Nanobody substitutions against a Campylobacter DUF2018 family protein

The target, a DUF2018 family protein from Campylobacter (possibly a single domain of it): MDLLDEMLNHSPKEKFLQMLKHANSGAVERVMENFIKEHIALNELLESKGVDEEEIELYKMEKDYLLEERMNDYFIELTAKILGHGE

The starting nanobody, numbered sequentially along the chain rather than by an antibody scheme: QVQLVESGGGLVQPGGSLRLSCAASGSISSMYVIGWYRQAPGEQRESVASMIVFDLISYADSVKGRFTISRDNAKNTVALQMNSLKPEDTAVYYCHANVPRGGRWIDYWGQGTQVTVSS

Folding the sequences together gives this model.
Amino acid sequence: MDLLDEMLNHSPKEKFLQMLKHANSGAVERVMENFIKEHIALNELLESKGVDEEEIELYKMEKDYLLEERMNDYFIELTAKILGHGE
Amino acid sequence: QVQLVESGGGLVQPGGSLRLSCAASGSISSMYVIGWYRQAPGEQRESVASMIVFDLISYADSVKGRFTISRDNAKNTVALQMNSLKPEDTAVYYCHANVPRGGRWIDYWGQGTQVTVSS
């Protein structure tokens, strides 16, 4: 049962990347477009409040260990969204 | 919250066939893995056949060529066709799903269905 064990023991990032190899392209497109729009909206709102790209980069450097830990949650959620493709 | 319900177990003679079915309350297409495990008395639960995202399929060596896993998206079911059954296939068979949800991987299990291969 090497394939099943391998797939179940992969990291969240590895599972996400394996899923992407064969994912429905429409589902991937819709999920990624929403993610990008959210990114743009967040940056514009932050800029309007006086937080610019330099401040964001400093935060990323300062909290790198936390962001690395939280990336797993995001890979799992992106996998869930693409597999469900909502619709 | 996913519920899995097995059916199709029973008593069969060696060399016979059975078809197990697993009905799922959640969409099977949203599951990273869905498949079958079995457990014989006094043994640990073992994987039998699994359908991994986008129809990648894995079988235990002991069942290759005899068992076939398939799914029916319209009925939202997964089936295990078991041919050329042997006494060593006697076990409780469980439907299993591994699902990404809420930033976690969650395992769901059915209640199990008994398969007995005996003359």

All structures and binding outcomes here were predicted by computer, and none was measured.

1. S29D + I57D gave a poorer predicted binder than the starting design, which remained the incumbent. Ser29 in CDR1 had only grazed target Leu83, and Ile57 in CDR2 target Leu3. The variant could not be placed with confidence. Carboxylates beside leucines may have been costly to desolvate, but the two substitutions could not be judged separately.

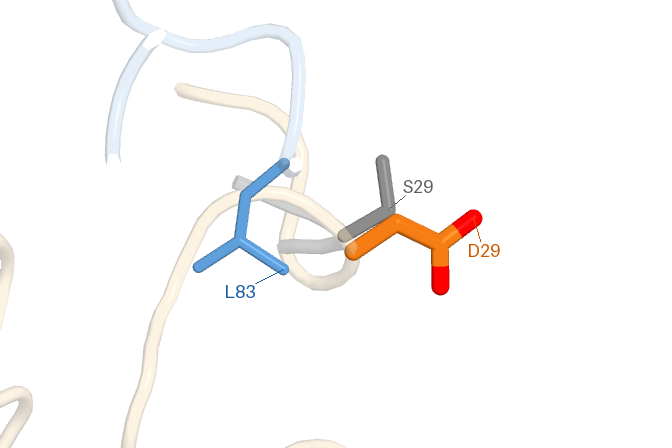
S29D near target Leu83, with the old side chain in gray, the new one in orange and target residues in blue. Here and below, any dashes link polar atoms that lie close in one sampled model; the text follows the consensus of the predictions, so the two can differ.

2. P100M was predicted to destabilize the complex and was discarded. Pro100 in CDR3 had rested against Thr79, Ala80 and Leu83 on a target helix, whereas the methionine variant had no reliable pose. Methionine is also nonpolar, so the loss probably lay in proline's compact shape or its restraint of the loop backbone.

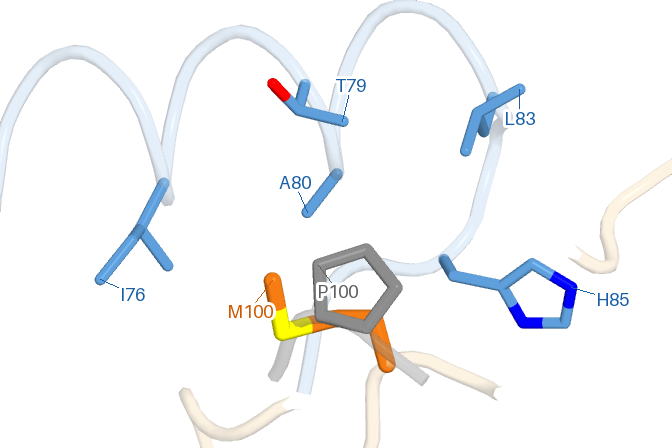
P100M with target Thr79, Ala80 and Leu83.

3. Y32L made a far poorer predicted binder. Tyr32 in CDR1 had packed against target Met7 and Lys15 and hydrogen-bonded to the Lys15 backbone. With leucine, no dependable binding mode emerged. Leucine has neither the reach, the flat ring nor the hydroxyl of tyrosine, so hydrophobicity alone appeared insufficient here.

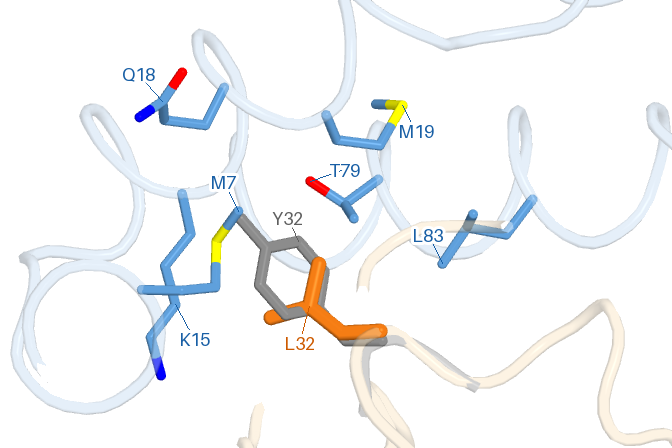
Y32L among target Met7, Lys15, Thr79 and Leu83.

4. F54Y left predicted stability essentially unchanged and was not adopted. In CDR2, tyrosine lay against the same target residues as phenylalanine had: Met19, His22, Ala23 and Leu83. The added hydroxyl seemed to be accommodated without finding a useful partner.

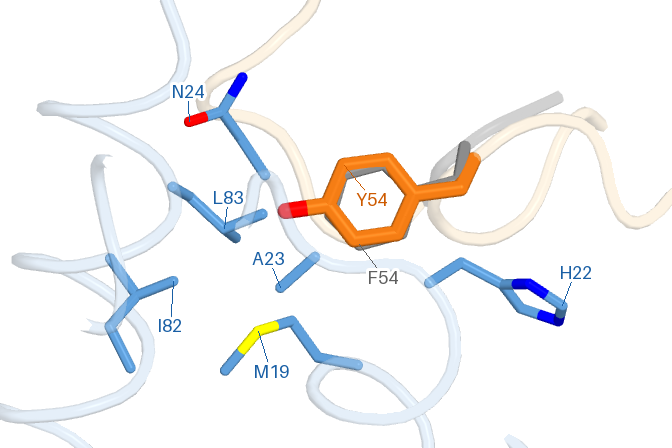
F54Y beside target Met19, His22, Ala23 and Leu83.

5. With I52L, the complex was predicted to be destabilized, and the incumbent stood. Ile52 in CDR2 had nestled against target Leu3, Leu4 and Met7, but the leucine variant's position was uncertain. The two side chains are isomers, which suggested that this hydrophobic patch, or the nanobody strand facing it, preferred the β-branched shape.

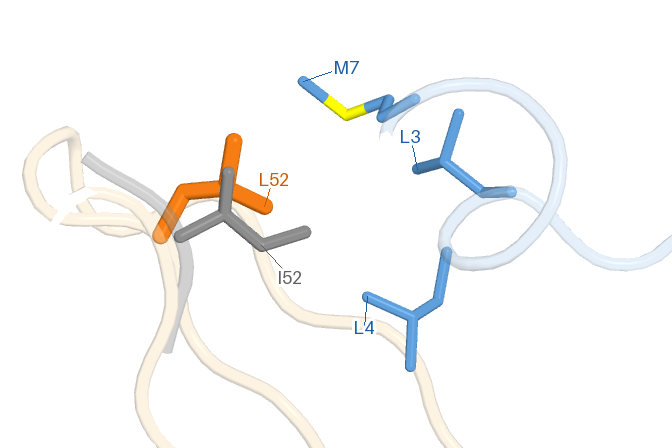
I52L facing target Leu3, Leu4 and Met7.

6. Y32R + S58G was predicted to destabilize the complex severely. It removed Tyr32 from its site at target Met7 and Lys15, along with the light touch of CDR2 Ser58 on target Met1, Leu3 and Leu4. No trustworthy pose resulted. Arginine would bring positive charge close to the target lysine, and glycine could loosen CDR2, although trial 3 showed that losing the tyrosine could be enough.

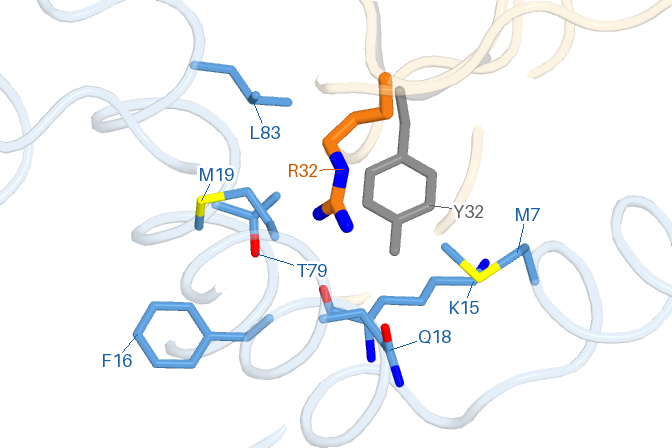
Y32R near target Met7 and Lys15, with the variant superimposed on the earlier design's pose.

7. N98Y produced a better predicted binder and became the incumbent. Asn98 in CDR3 had packed against target Leu8, and tyrosine kept that partner. The gain probably came from a better chemical match, since a broad aromatic ring covers a leucine more favorably than a small polar amide does.

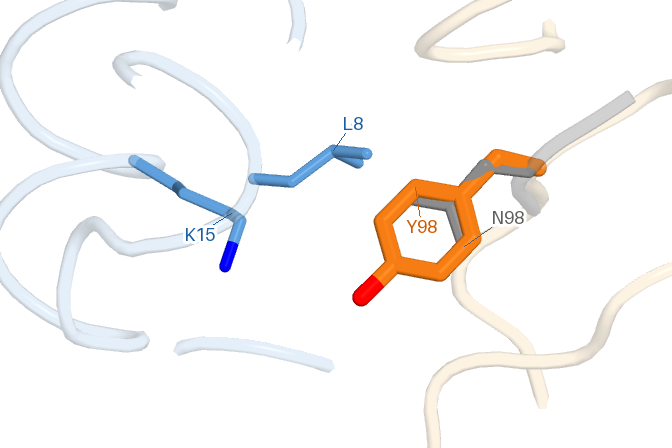
N98Y with target Leu8 and Lys15.

8. V33I + L56S made no appreciable difference to predicted binding, so the N98Y design was retained. Val33 in CDR1 had contacted target Leu4, and the longer isoleucine also reached target Leu8. In CDR2, Ser56 only skimmed target Leu3, as Leu56 had. Either both substitutions mattered little, or a gain from one offset a loss from the other.

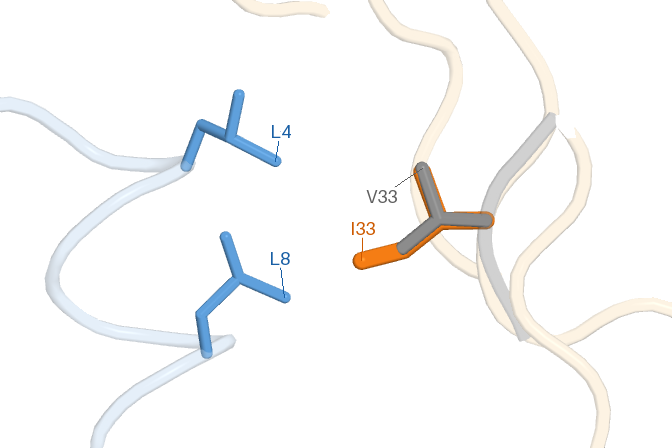
V33I against target Leu4 and Leu8.

9. F54I + W105L yielded a much poorer predicted binder. In the incumbent, Phe54 lay on target Met19 and His22, while Trp105 in CDR3 packed against target Lys15 and Ile76. The variant lacked a credible pose. Leucine could hardly replace the indole's broad surface against a lysine stem and an isoleucine, but with both rings removed together, the cost could not be apportioned.

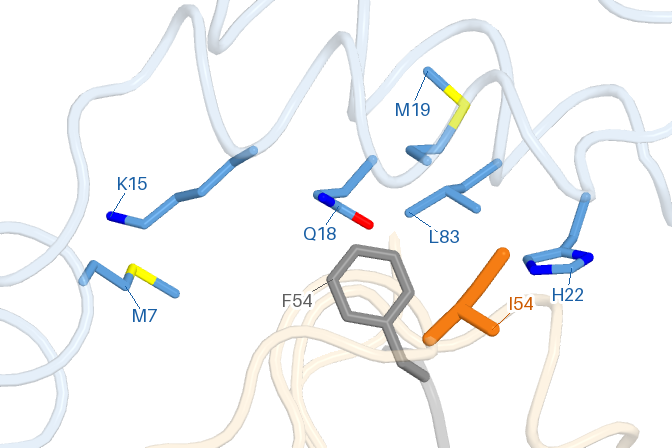
F54I near target Met19, His22 and Leu83.

10. V53L + L56I was predicted to stabilize the complex, and both CDR2 substitutions joined N98Y in the incumbent. Val53 had scarcely reached target Leu83, whereas Leu53 settled against target Gln18, Met19 and His22. Ile56 turned a glancing contact with target Leu3 into packing on Leu3, Met7 and His22. Elsewhere, the nanobody's Tyr32 gained target Leu83, and its Phe54 lost target Met19. The pair seemed to fit the helical surface more closely, though neither substitution was tested alone.

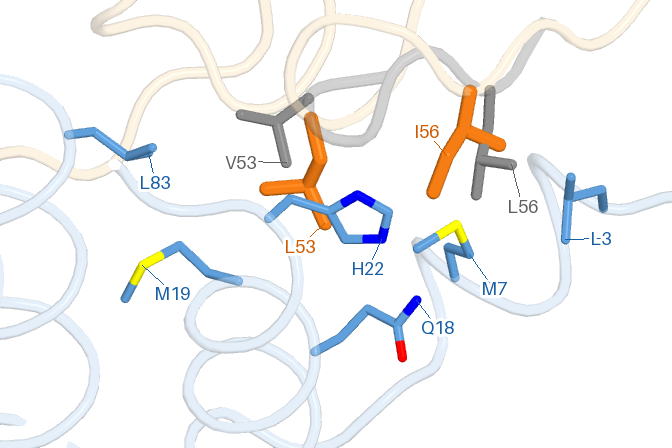
V53L + L56I with target Leu3, Met7, Gln18, Met19 and His22.

11. Predicted binding stayed about level with S29M + G102N, which was set aside. Met29 reached the target's terminal Glu87, where serine had only brushed Leu83. In CDR3, Asn102 remained as marginal to target Glu77 as glycine had been. The nanobody's Ser58 also gained a hydrogen bond to the target Met1 backbone, and its Trp105 picked up target Thr79. Contacts with chain ends, which are often mobile, may have been worth little.

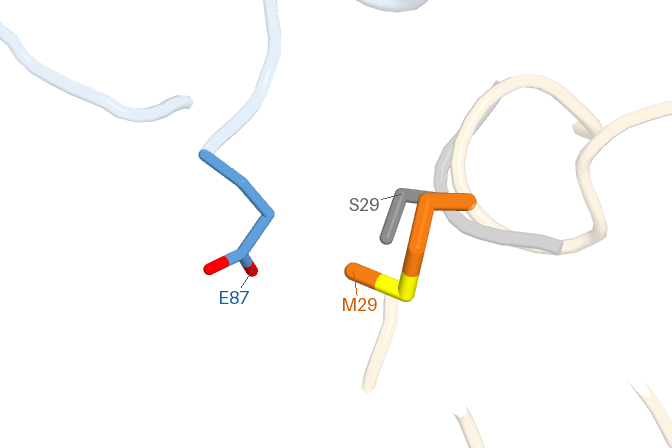
S29M next to target Glu87.

12. G103A was predicted to stabilize the complex and was carried forward. Gly103 in CDR3 had hydrogen-bonded through its backbone to target Glu77. Alanine instead packed against target Asp73 and Glu77, while the neighboring Gly102 of the nanobody formed a backbone-to-backbone hydrogen bond with Glu77. The methyl group plausibly filled a small gap and steadied the loop against the helix.

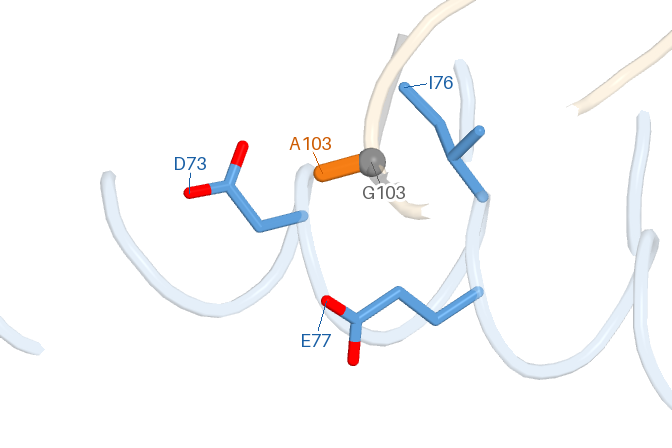
G103A alongside target Asp73, Ile76 and Glu77.

13. S27R was neither a better nor a poorer predicted binder, and the incumbent was kept. Ser27 in CDR1 had no persistent partner. Arginine hydrogen-bonded to the backbones of target Gly84 and Gly86 and formed a salt bridge with target Glu87, while the nanobody's Tyr98 lost a contact it had acquired with target Lys15. That loss, or the cost of desolvating and ordering a flexible tail, may have canceled the benefit.

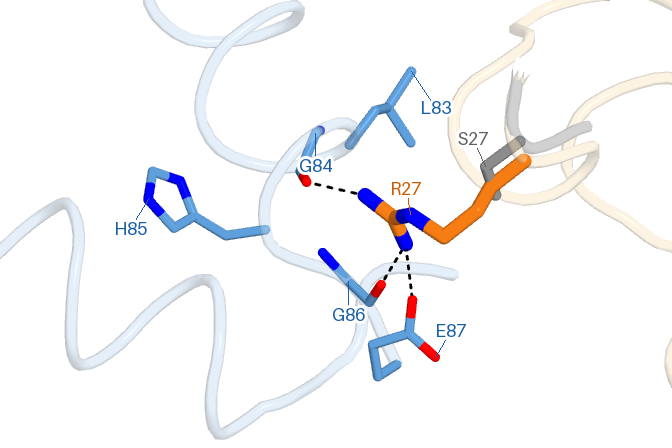
S27R with target Gly84, Gly86 and Glu87.

14. S50W was predicted to destabilize the complex and was dropped. Like the serine it replaced in CDR2, tryptophan packed against target Leu4, and it found no further partner. The nanobody's Tyr98 again lost target Lys15. The bulky indole may have shifted the surrounding fit, although the contacts did not settle the cause.

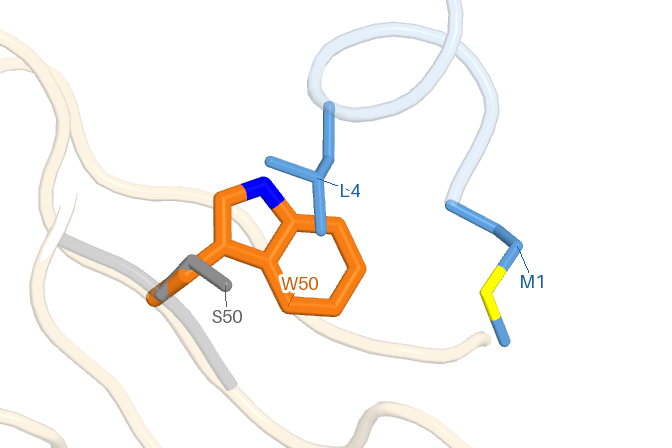
S50W near target Met1 and Leu4.

15. Y32M + A103L was a markedly poorer predicted binder than the incumbent. Met32 contacted target Met7 and Lys15, but lacked the tyrosine's hydrogen bond to the Lys15 backbone and its packing on target Thr79 and Leu83. Leu103 kept target Asp73 but lost Glu77, and the bond from the nanobody's Gly102 to Glu77 disappeared. New contacts from the nanobody, Ile52 on target Leu3 and a Tyr98 hydrogen bond to target Lys15, did not compensate. Removing the tyrosine and crowding the CDR3 tip could both have contributed.

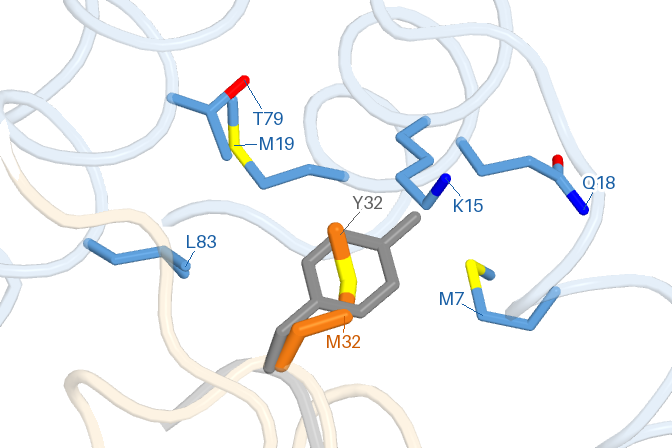
Y32M among target Met7, Lys15, Thr79 and Leu83.

16. F54T had little effect on the predicted stability of the complex and was not kept. Phe54 had packed against target His22 and Leu83, whereas threonine made no lasting contact. The ring therefore appeared dispensable, at least with Leu53 and Ile56 present in CDR2. This made W105L the likelier culprit in trial 9, though that variant had a different background and an isoleucine at 54.

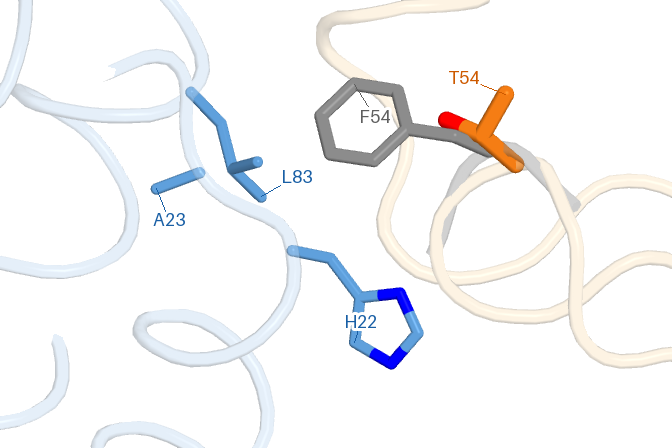
F54T beside target His22, Ala23 and Leu83.

17. L53H gave a poorer predicted binder, leaving the incumbent in place. Histidine retained the contacts with target Gln18 and Met19 but lost the one with target His22. A flat, polar imidazole probably suited this site less well than leucine, supporting a role for Leu53 in the gain of trial 10.

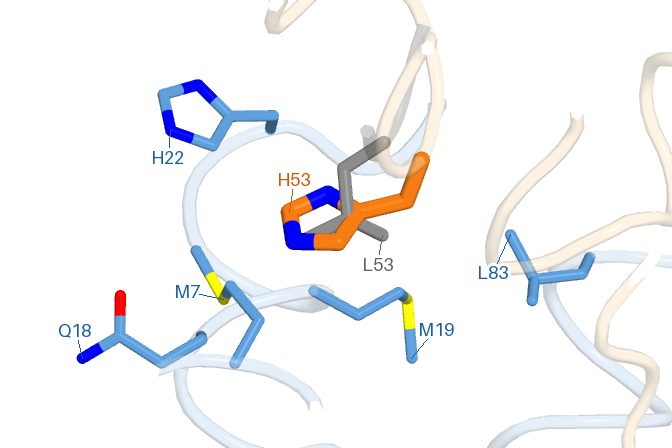
L53H facing target Gln18, Met19 and His22.

18. Y32K + S50I was predicted to destabilize the complex greatly and was rejected. Tyr32 had bridged target Lys15, Thr79 and Leu83, and Ser50 had sat against target Leu4. The variant could not be positioned reliably. Lysine would put a charge in a largely nonpolar site near target Lys15 without reproducing the ring, and isoleucine may have crowded position 50. Their separate effects remained unknown.

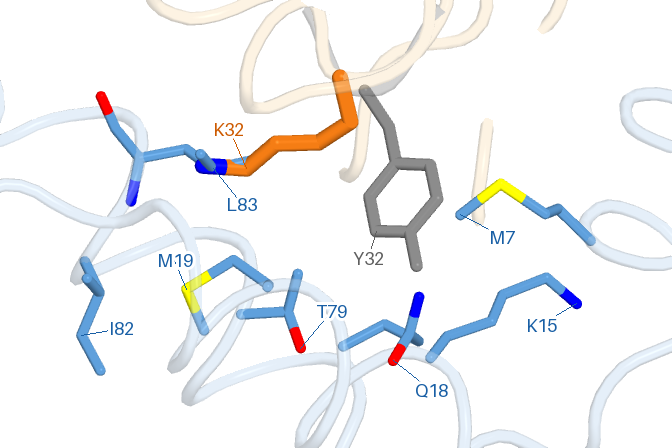
Y32K near target Lys15, Thr79 and Leu83, with the variant overlaid on the earlier design's pose.

The best design overall was the incumbent from trial 12, carrying V53L + L56I + N98Y + G103A. It was a far better predicted binder than the starting nanobody, and its interface was modelled with confidence.

The final sequence: QVQLVESGGGLVQPGGSLRLSCAASGSISSMYVIGWYRQAPGEQRESVASMILFDIISYADSVKGRFTISRDNAKNTVALQMNSLKPEDTAVYYCHAYVPRGARWIDYWGQGTQVTVSS

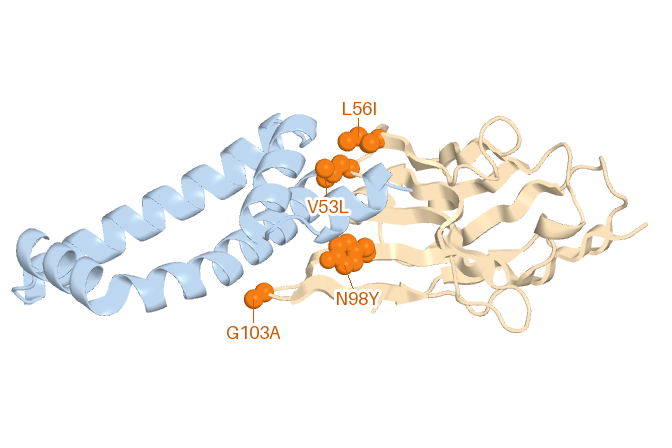
The whole final complex, with the target in pale blue, the nanobody in pale orange and the side chains that differ from the start as orange spheres.

For this target, the predictions favored close, mostly nonpolar packing on its helices. The nanobody's Tyr32 appeared central, pairing a ring against target Lys15, Thr79 and Leu83 with a hydrogen bond to the Lys15 backbone. Every variant lacking it fared far worse. In CDR2, the preferred side chains were aliphatic: β-branched Ile52 on target Leu4 and Met7, and Leu53 with Ile56 covering target Leu3, Gln18, Met19 and His22. In CDR3, the predictions favored an aromatic Tyr98 over target Leu8 and Lys15, a compact Pro100 against target Thr79, Ala80 and Leu83, and a small Ala103 beside target Asp73 and Glu77. Trp105, on target Lys15 and Ile76, also seemed worth keeping, although it was never substituted alone.

The predictions argued against bulk at nanobody position 50, histidine at 53 and, less certainly, leucine at 103 or aspartates at 29 and 57. Position 54 tolerated both tyrosine and threonine, and reaching for the target's C-terminal tail brought no predicted gain, even with a salt bridge.